# Side-chain replacements in a minibinder against a DinB family protein

The target was a DinB family protein from Cytophagales.

Target sequence: MSASSRDTTEFFDQLTNQVLALRVASYKRLRPLTTEQLNRRPGYDKWSVGQCLEHLNILSGYYLPAVKARLKLAQAKGSAAGANVRSGWLGRRFTNAIRHLDDTAELFSVPKQLAPTGVRLTGTVVEAFNRQLDELLRLLLLARQVDAGAVRVPHPLRPWLKLRLTDVLEMLVVTYQRYMQQAEQAMATNATKHG

Starting binder sequence: MKKIELDDDFDIFDFVDDLDKSGFKDYDADGDYVKIYINKDLTIYFEDDNGKIGMYFPDKDKIKDDSDLDLYEKVEKIAKKYYKKPKKQ

The predicted pose of the binder on its target:
């Protein structure tokens, strides 16, 4: 069996649990941060915690509405969950690439539309991130109820490319995990430098 | 069909950006198969074979329309930028 085929319940359970863990980490580690801590960069070529979150909030603003629109269409057509979820090879490549990003080189190569622009980010960036996590959890619940692997989502920046909705969901969760890890590393580096 | 191995760092977004710059605006792709439709009779396929990315061109000698042949050659010229380089002697 190809590594790209997974049980539908296991697929959505894993993604849901990963998003729940991100929500817990945000409440425990990100909400208490001051504005100064949010904006402190751990190095010349590295994003601050706030910048990592702003990137995710911008990215979510493009992807989550697109996913929602396609899920609503699938619901209206009476789509029903399949037994298995398969990855497309481009979706798999994008997800694997995100998992293996170098935190210095790849951050400066993000598309301009997704790059953080804020100079002084406040706690509102964390609250926006929490709202996007809650929306993603709601979308995961909807996606379980339809044949989400058969649903195509136009890439929001490159609409000529259609991706499996399940690939987009997995890519989003992996992207959230990647930049949360980078935010946590920034916190650890900043704590070491300042005692 | 002719299969051409692509460079290890091939990026489909870069290739399609080059197509756009050259005036190709009518293409569509599905992430499962990665097909670029130049027109109804001219489709380029991409395939991942155990981590090696290949591009498949249709047989050039089966193209009878001069405008399709011009499109084929234009796309082939763009694609050569991404071909896997020969190893040094």
């Amino acid at each position: 069996m190809s590594a790209s085929s997974r049980d539908t319940t296991e697929f959505f359970d894993q993604l849901t649990n990963q998003v729940l863990a991100l929500r817990v980490a945000s409440y425990k580690r990100l909400r208490p941060l001051t504005t100064e801590q949010l904006n402190r960069r751990p190095g010349y070529d590295k994003w601050s915690v706030g910048q990592c979150l702003e990137h995710l909030n911008i990215l979510s603003g493009y992807y989550l509405p697109a996913v929602k629109a396609r899920l609503k269409l699938a619901q209206a057509k009476g789509s029903a969950a399949g037994a298995n979820v398969r990855s497309g090879w481009l979706g798999r490549r994008f997800t694997n690439a995100i998992r293996h990003l170098d935190d210095t080189a790849e951050l400066f190569s993000v598309p301009k539309q997704l790059a953080p622009t804020g100079v002084r980010l406040t706690g509102t960036v964390v609250e926006a991130f929490n709202r996007q996590l809650d929306e993603l959890l709601r979308l995961l619940l909807l996606a379980r109820q339809v044949d989400a692997g058969a649903v195509r989502v136009p890439h929001p920046l490159r609409p000529w490319l259609k991706l499996r909705l399940t690939d987009v969901l997995e890519m989003l969760v992996v992207t959230y995990q990647r930049y949360m890890q980078q935010a946590e590393q920034a916190m650890a580096t900043n704590a070491t430098k300042h005692g | 069909m002719k299969k051409i191995e692509l460079d290890d760092d091939f990026d489909i977004f870069d290739f399609v950006d080059d197509l756009d710059k050259s005036g190709f605006k009518d293409y569509d792709a599905d992430g499962d198969y990665v097909k670029i439709y130049i027109n109804k009779d001219l489709t380029i396929y991409f395939e991942d074979d155990n981590g090696k990315i290949g591009m498949y061109f249709p047989d050039k000698d089966k193209i009878k329309d001069d405008s399709d042949l011009d499109l084929y050659e234009k796309v082939e010229k763009i694609a050569k930028k991404y071909y896997k380089k020969p190893k040094k002697q």

All structures and effects on binding described here were predicted by computation rather than measured.

## 1. D28E+A29R

The first candidate changed neighbouring residues in the binder's second strand. D28 formed a salt bridge with target K162, while A29 made backbone-to-backbone hydrogen bonds with target W160 and K162 and rested against W160 and L161.

The pair was predicted to impair binding severely, and the starting design remained the incumbent. No reliable bound arrangement emerged. Arginine may have been too large for a position where the backbones ran so close, although this candidate could not separate the two replacements.

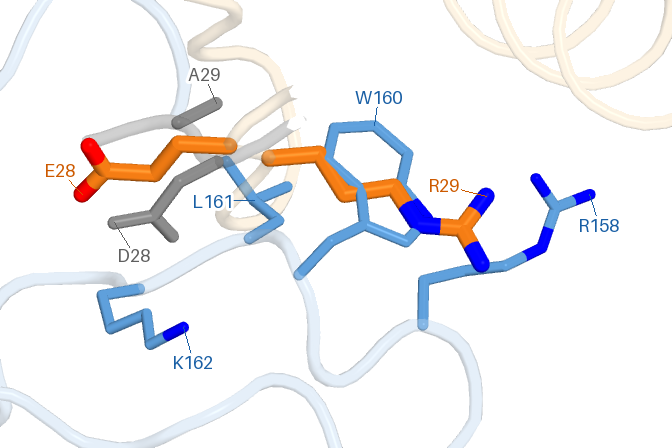
D28E+A29R laid onto the earlier design's pose near target R158, W160, L161 and K162, with old side chains in gray, new ones in orange and target residues in blue. Throughout, dashed lines are the polar contacts of just the one model drawn; the text goes by what most predictions agree on, which may be fewer bonds.

## 2. F13L

F13, in the binder's first helix, nestled among target F94, R158, W160 and L161.

Leucine here was predicted to weaken binding greatly and was not kept. The candidate could not be placed on the target with confidence. Leucine is hydrophobic but smaller than phenylalanine and lacks its flat ring, so it probably could not fill this partly aromatic patch as well.

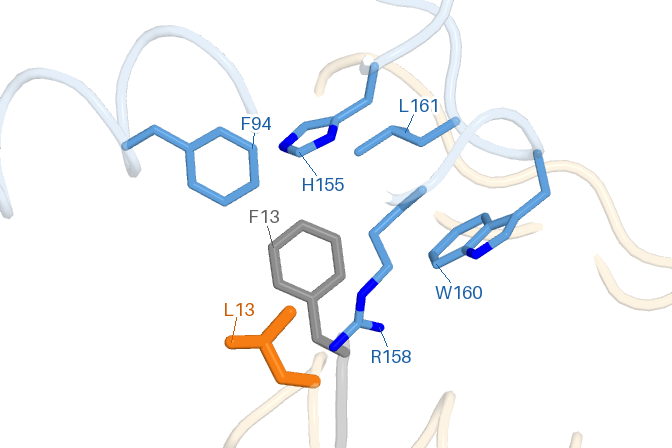
F13L overlaid on the earlier design's pose, with target F94, H155, R158, W160 and L161.

## 3. D32G+I53F

Binder loop residue D32 formed salt bridges with target R152 and R164, and its backbone hydrogen-bonded to target W89. I53, in the binder's fifth strand, lay against target W89 and R93.

Together the replacements were predicted to impair binding heavily, so the incumbent stayed. The modelled complex was too uncertain to reveal new contacts. Glycine removed a charge suited to the arginines and may have loosened the loop, while phenylalanine may have crowded W89. Either could have been responsible.

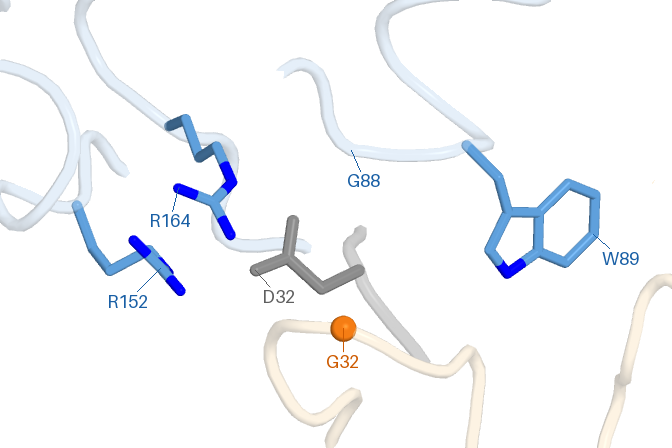
D32G superimposed on the earlier design's pose, with target G88, W89, R152 and R164.

## 4. T43I

T43 sat in the binder's fourth strand and had no lasting contact with the target.

The replacement was predicted to improve binding, and this candidate became the incumbent. I43 did not engage the target either. Elsewhere, binder I12 lost its contact with target L90, and binder A29 lost its backbone hydrogen bond with target W160, so the contacts did not explain the gain. Isoleucine suits strands and may have steadied the binder's own fold.

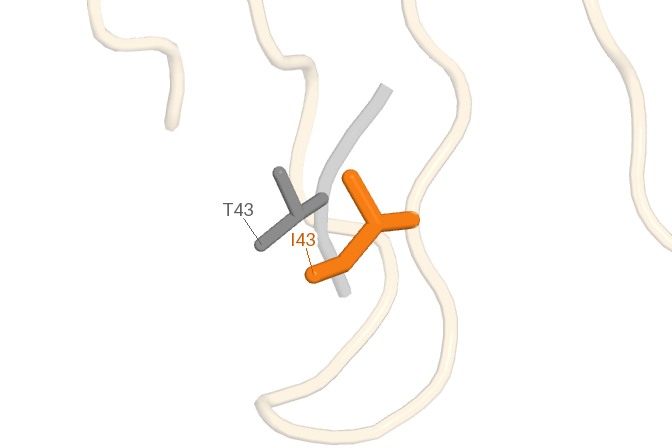
T43I, with no target residue close enough to be drawn.

## 5. D28E

In the new incumbent, the binder's second-strand D28 had no consistent partner on the target. Glutamate preserved its charge and lengthened it by one carbon.

Binding was predicted to stay about the same, and the incumbent was retained. E28 likewise found no stable partner. This tolerance suggested that A29R had been the damaging part of candidate 1.

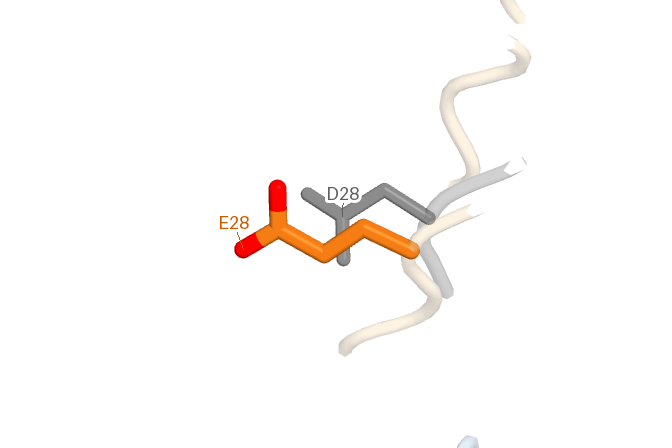
D28E, with no target residue near enough to appear.

## 6. F13L+I53V

This candidate shrank two hydrophobic binder residues. F13 in the first helix touched target F94, R158, W160 and L161, and I53 in the fifth strand touched target W89 and R93.

The combination was predicted to weaken binding sharply and was dropped. It yielded no trustworthy placement on the target. F13L alone had already caused a large predicted loss, so the effect of valine at position 53 remained unknown.

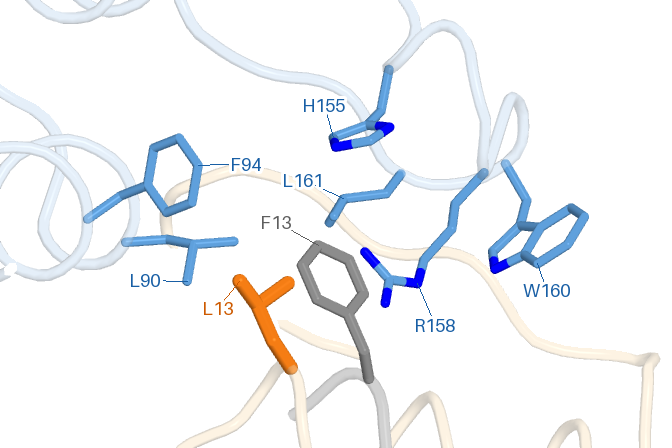
F13L with target L90, F94, H155, R158, W160 and L161.

## 7. F46I

F46, in the binder's fourth strand, leaned on target W89.

Isoleucine was predicted to strengthen binding, and it joined T43I in the incumbent. I46 still met W89, and binder A29 regained its backbone hydrogen bond with target W160. However, binder V34 lost touch with W89, and binder D30 gave up its packing and salt bridge with target R152. A smaller, branched side chain may have let the binder settle into better backbone pairing. Contact with W89 evidently did not require a ring here.

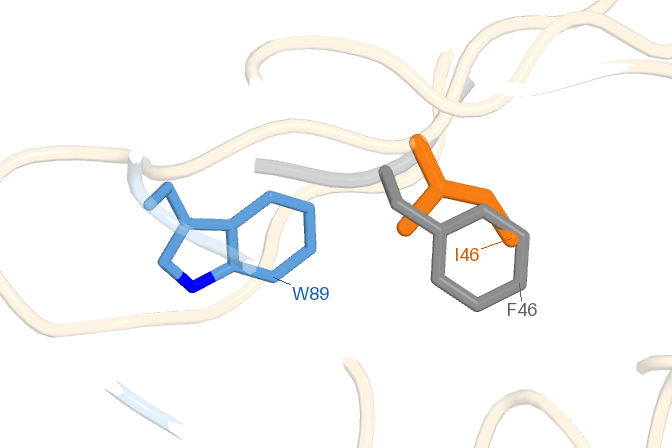
F46I beside target W89.

## 8. F24I+D28E

Binder F24 lay in a loop without persistent target contact, and D28 in the second strand now just grazed target W160.

This pair was predicted to impair binding, leaving the incumbent in place. I24 made no regular contact, E28 still grazed W160, and binder D30 recovered its packing and salt bridge with target R152. None of this accounted for the loss. Since D28E had earlier been neutral, disturbed packing within the binder around position 24 was a plausible but untested cause.

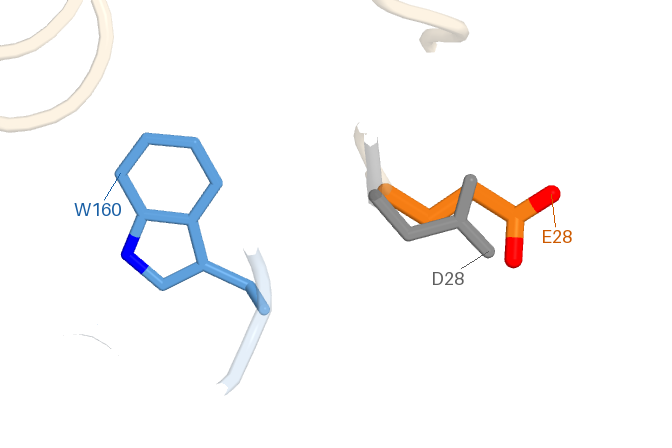
D28E beside target W160.

## 9. A29L

The binder's second-strand A29 paired its backbone with those of target W160 and K162 and sat against W160 and L161.

Enlarging it to leucine was predicted to weaken binding greatly, so alanine stayed. L29 still touched W160 and L161, but its backbone hydrogen bonds were gone, and binder I12 lost contact with W160. A salt bridge from binder D30 to target R152 and contact between binder I53 and target R93 did not compensate. The extra bulk probably pushed the backbones apart.

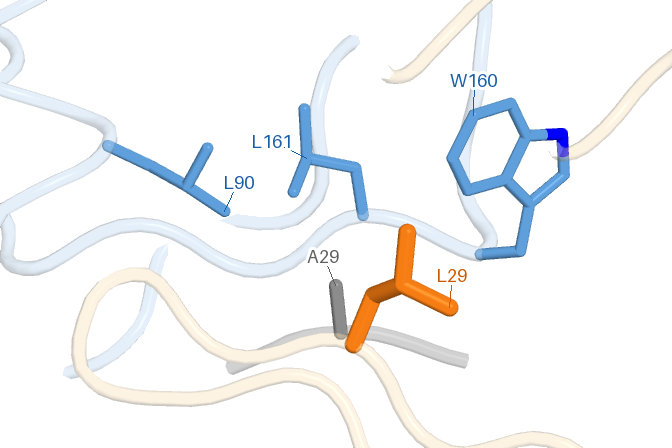
A29L with target L90, W160 and L161.

## 10. D28E+K35Y

Binder D28 only brushed target W160, and K35, in the binder's third strand, had no sustained contact with the target.

The two replacements were predicted to improve binding, and both were carried into the incumbent. E28 remained marginal to the interface, and Y35 gained no firm contact. Elsewhere, binder D48 formed a salt bridge with target R92, while binder A29 lost contact with target L161. The benefit was probably indirect, perhaps a shift in how the strands met the target. K35Y was never tried alone, so the credit belonged to the pair.

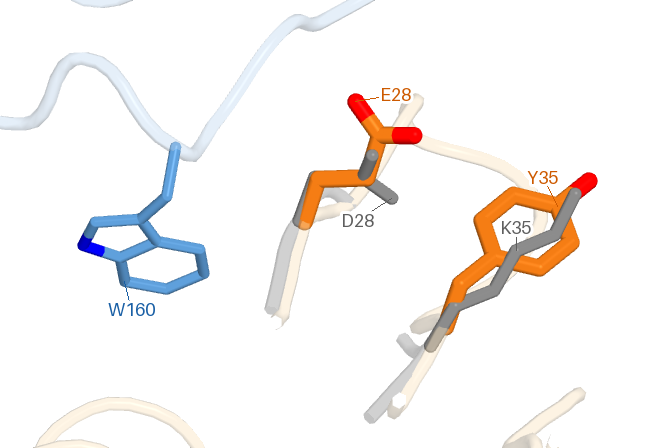
D28E+K35Y with target W160.

## 11. G31D

G31, in a binder loop, made backbone-to-backbone hydrogen bonds with target W89, L90 and K162.

Aspartate was predicted to impair binding and was not adopted. D31 kept those bonds, pressed against target G88, L163 and R164, and hydrogen-bonded to the backbones of target G91 and R164. It also brought its negative charge close to target D167. Binder A29 regained target L161, but binder D30 and D32 lost their bonds to target R152, and binder D48 lost its bridge to target R92. Repulsion and these losses probably outweighed the added contacts.

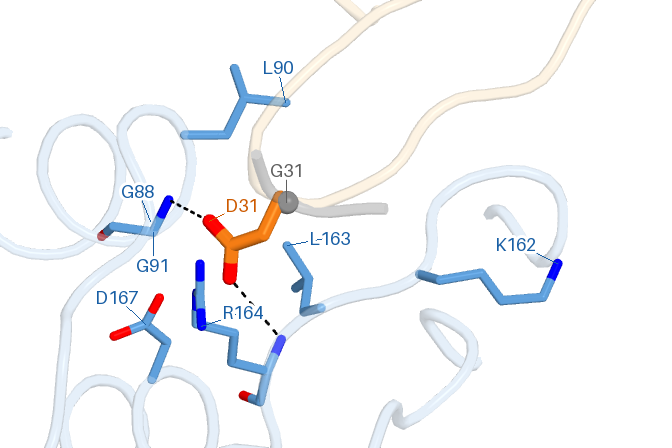
G31D among target G88, L90, G91, K162, L163, R164 and D167.

## 12. Y33M

Binder loop residue Y33 made only glancing contact with target W89.

Methionine was predicted to leave binding essentially unchanged, and the incumbent kept its tyrosine. M33 touched W89 just as lightly, suggesting that the ring and hydroxyl contributed little at this edge of the interface.

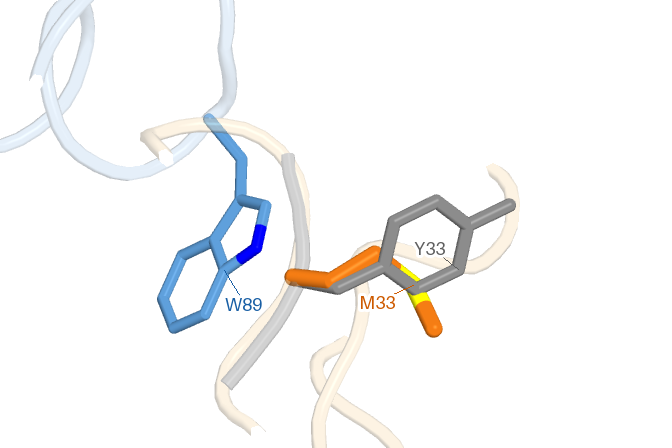
Y33M beside target W89.

## 13. A29K

In the incumbent's second strand, A29 rested on target W160 and held its backbone hydrogen bonds with target W160 and K162.

Lysine was predicted to impair binding severely and was discarded. No dependable complex was obtained. A positive charge near target R158 and K162 may have hurt, but uncharged leucine had also fared badly, making size the simplest explanation for all the replacements tried here.

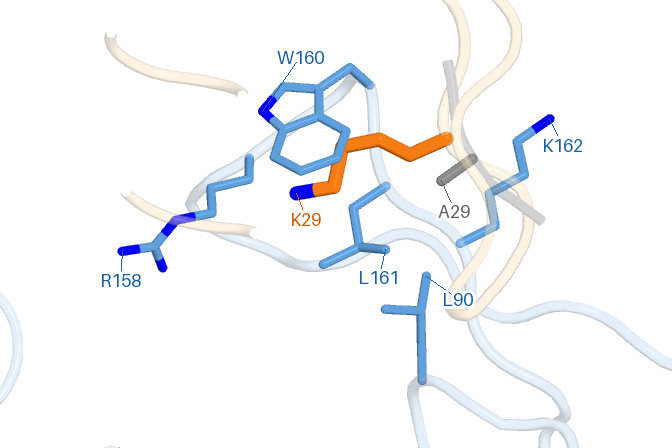
A29K laid onto the earlier design's pose, with target L90, R158, W160, L161 and K162.

## 14. D30H

D30, in the loop after the binder's second strand, hydrogen-bonded through its backbone to target R152.

This replacement was predicted to weaken binding by a wide margin, and the incumbent stood. H30 lay against target K162 and lacked the bond to R152. Binder D32 also lost its salt bridge with R152, although binder A29 regained contact with target L161. A larger, mostly neutral ring probably suited this positively charged surface less well than aspartate.

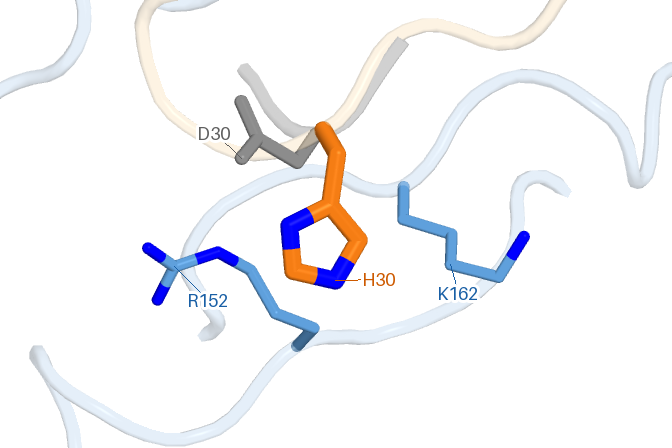
D30H with target R152 and K162.

## 15. D30W

The same binder loop residue, with its backbone bond to target R152, was replaced by tryptophan.

The change was predicted to impair binding greatly, so aspartate was retained. Like histidine, W30 rested on target K162 and lost the bond to R152. Binder E28 gained a salt bridge with K162, and binder A29 touched target L161 again, without offsetting the loss. Both results suggested that a small acidic residue helped hold this loop against R152.

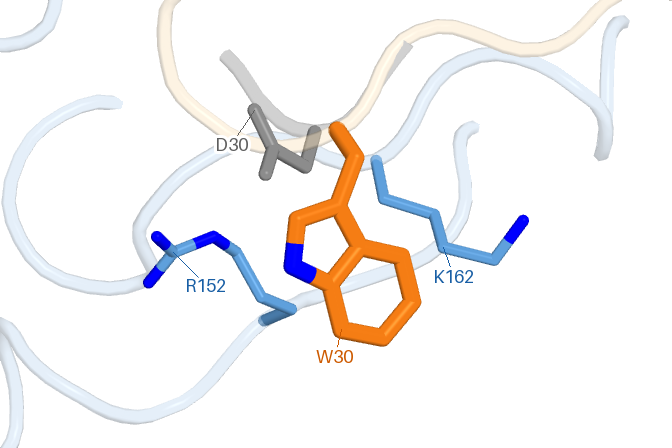
D30W with target R152 and K162.

## The final design

Candidate 10 was the overall best. It carried D28E+K35Y+T43I+F46I and was predicted to bind far more strongly than the starting design, with a confidently modelled interface.

Final binder sequence: MKKIELDDDFDIFDFVDDLDKSGFKDYEADGDYVYIYINKDLIIYIEDDNGKIGMYFPDKDKIKDDSDLDLYEKVEKIAKKYYKKPKKQ

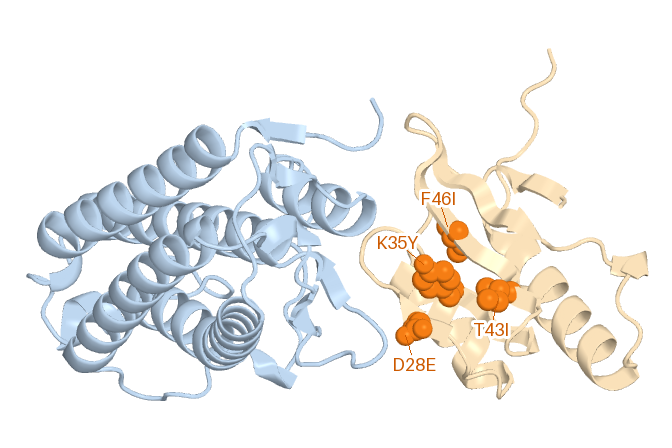
The whole final complex, with the target in pale blue, the binder in pale orange and side chains that differ from the start as orange spheres.

## What this target wanted from a binder

The predictions favored a close backbone fit through small binder residues: A29 paired with target W160 and K162, and G31 with target W89, L90 and K162. Acidic side chains suited the nearby arginines, with binder D30 at target R152, D32 bridging to R152 and R164, and D48 bridging to R92. Of these acids, only D30 was tested alone.

Hydrophobic contact centred on the target's W160 and W89. The predictions favored aromatic F13 against target F94, R158, W160 and L161, with binder I12, V16 and Y27 also covering W160. Binder I46 and I53 met W89, and isoleucine was preferred to phenylalanine at position 46. Strand positions with little or no target contact also offered predicted gains, through T43I and D28E+K35Y.

The changes to avoid, according to the predictions, were bulky side chains at binder position 29, rings at 30, an acid at 31 beside target D167, and leucine in place of the ring at 13.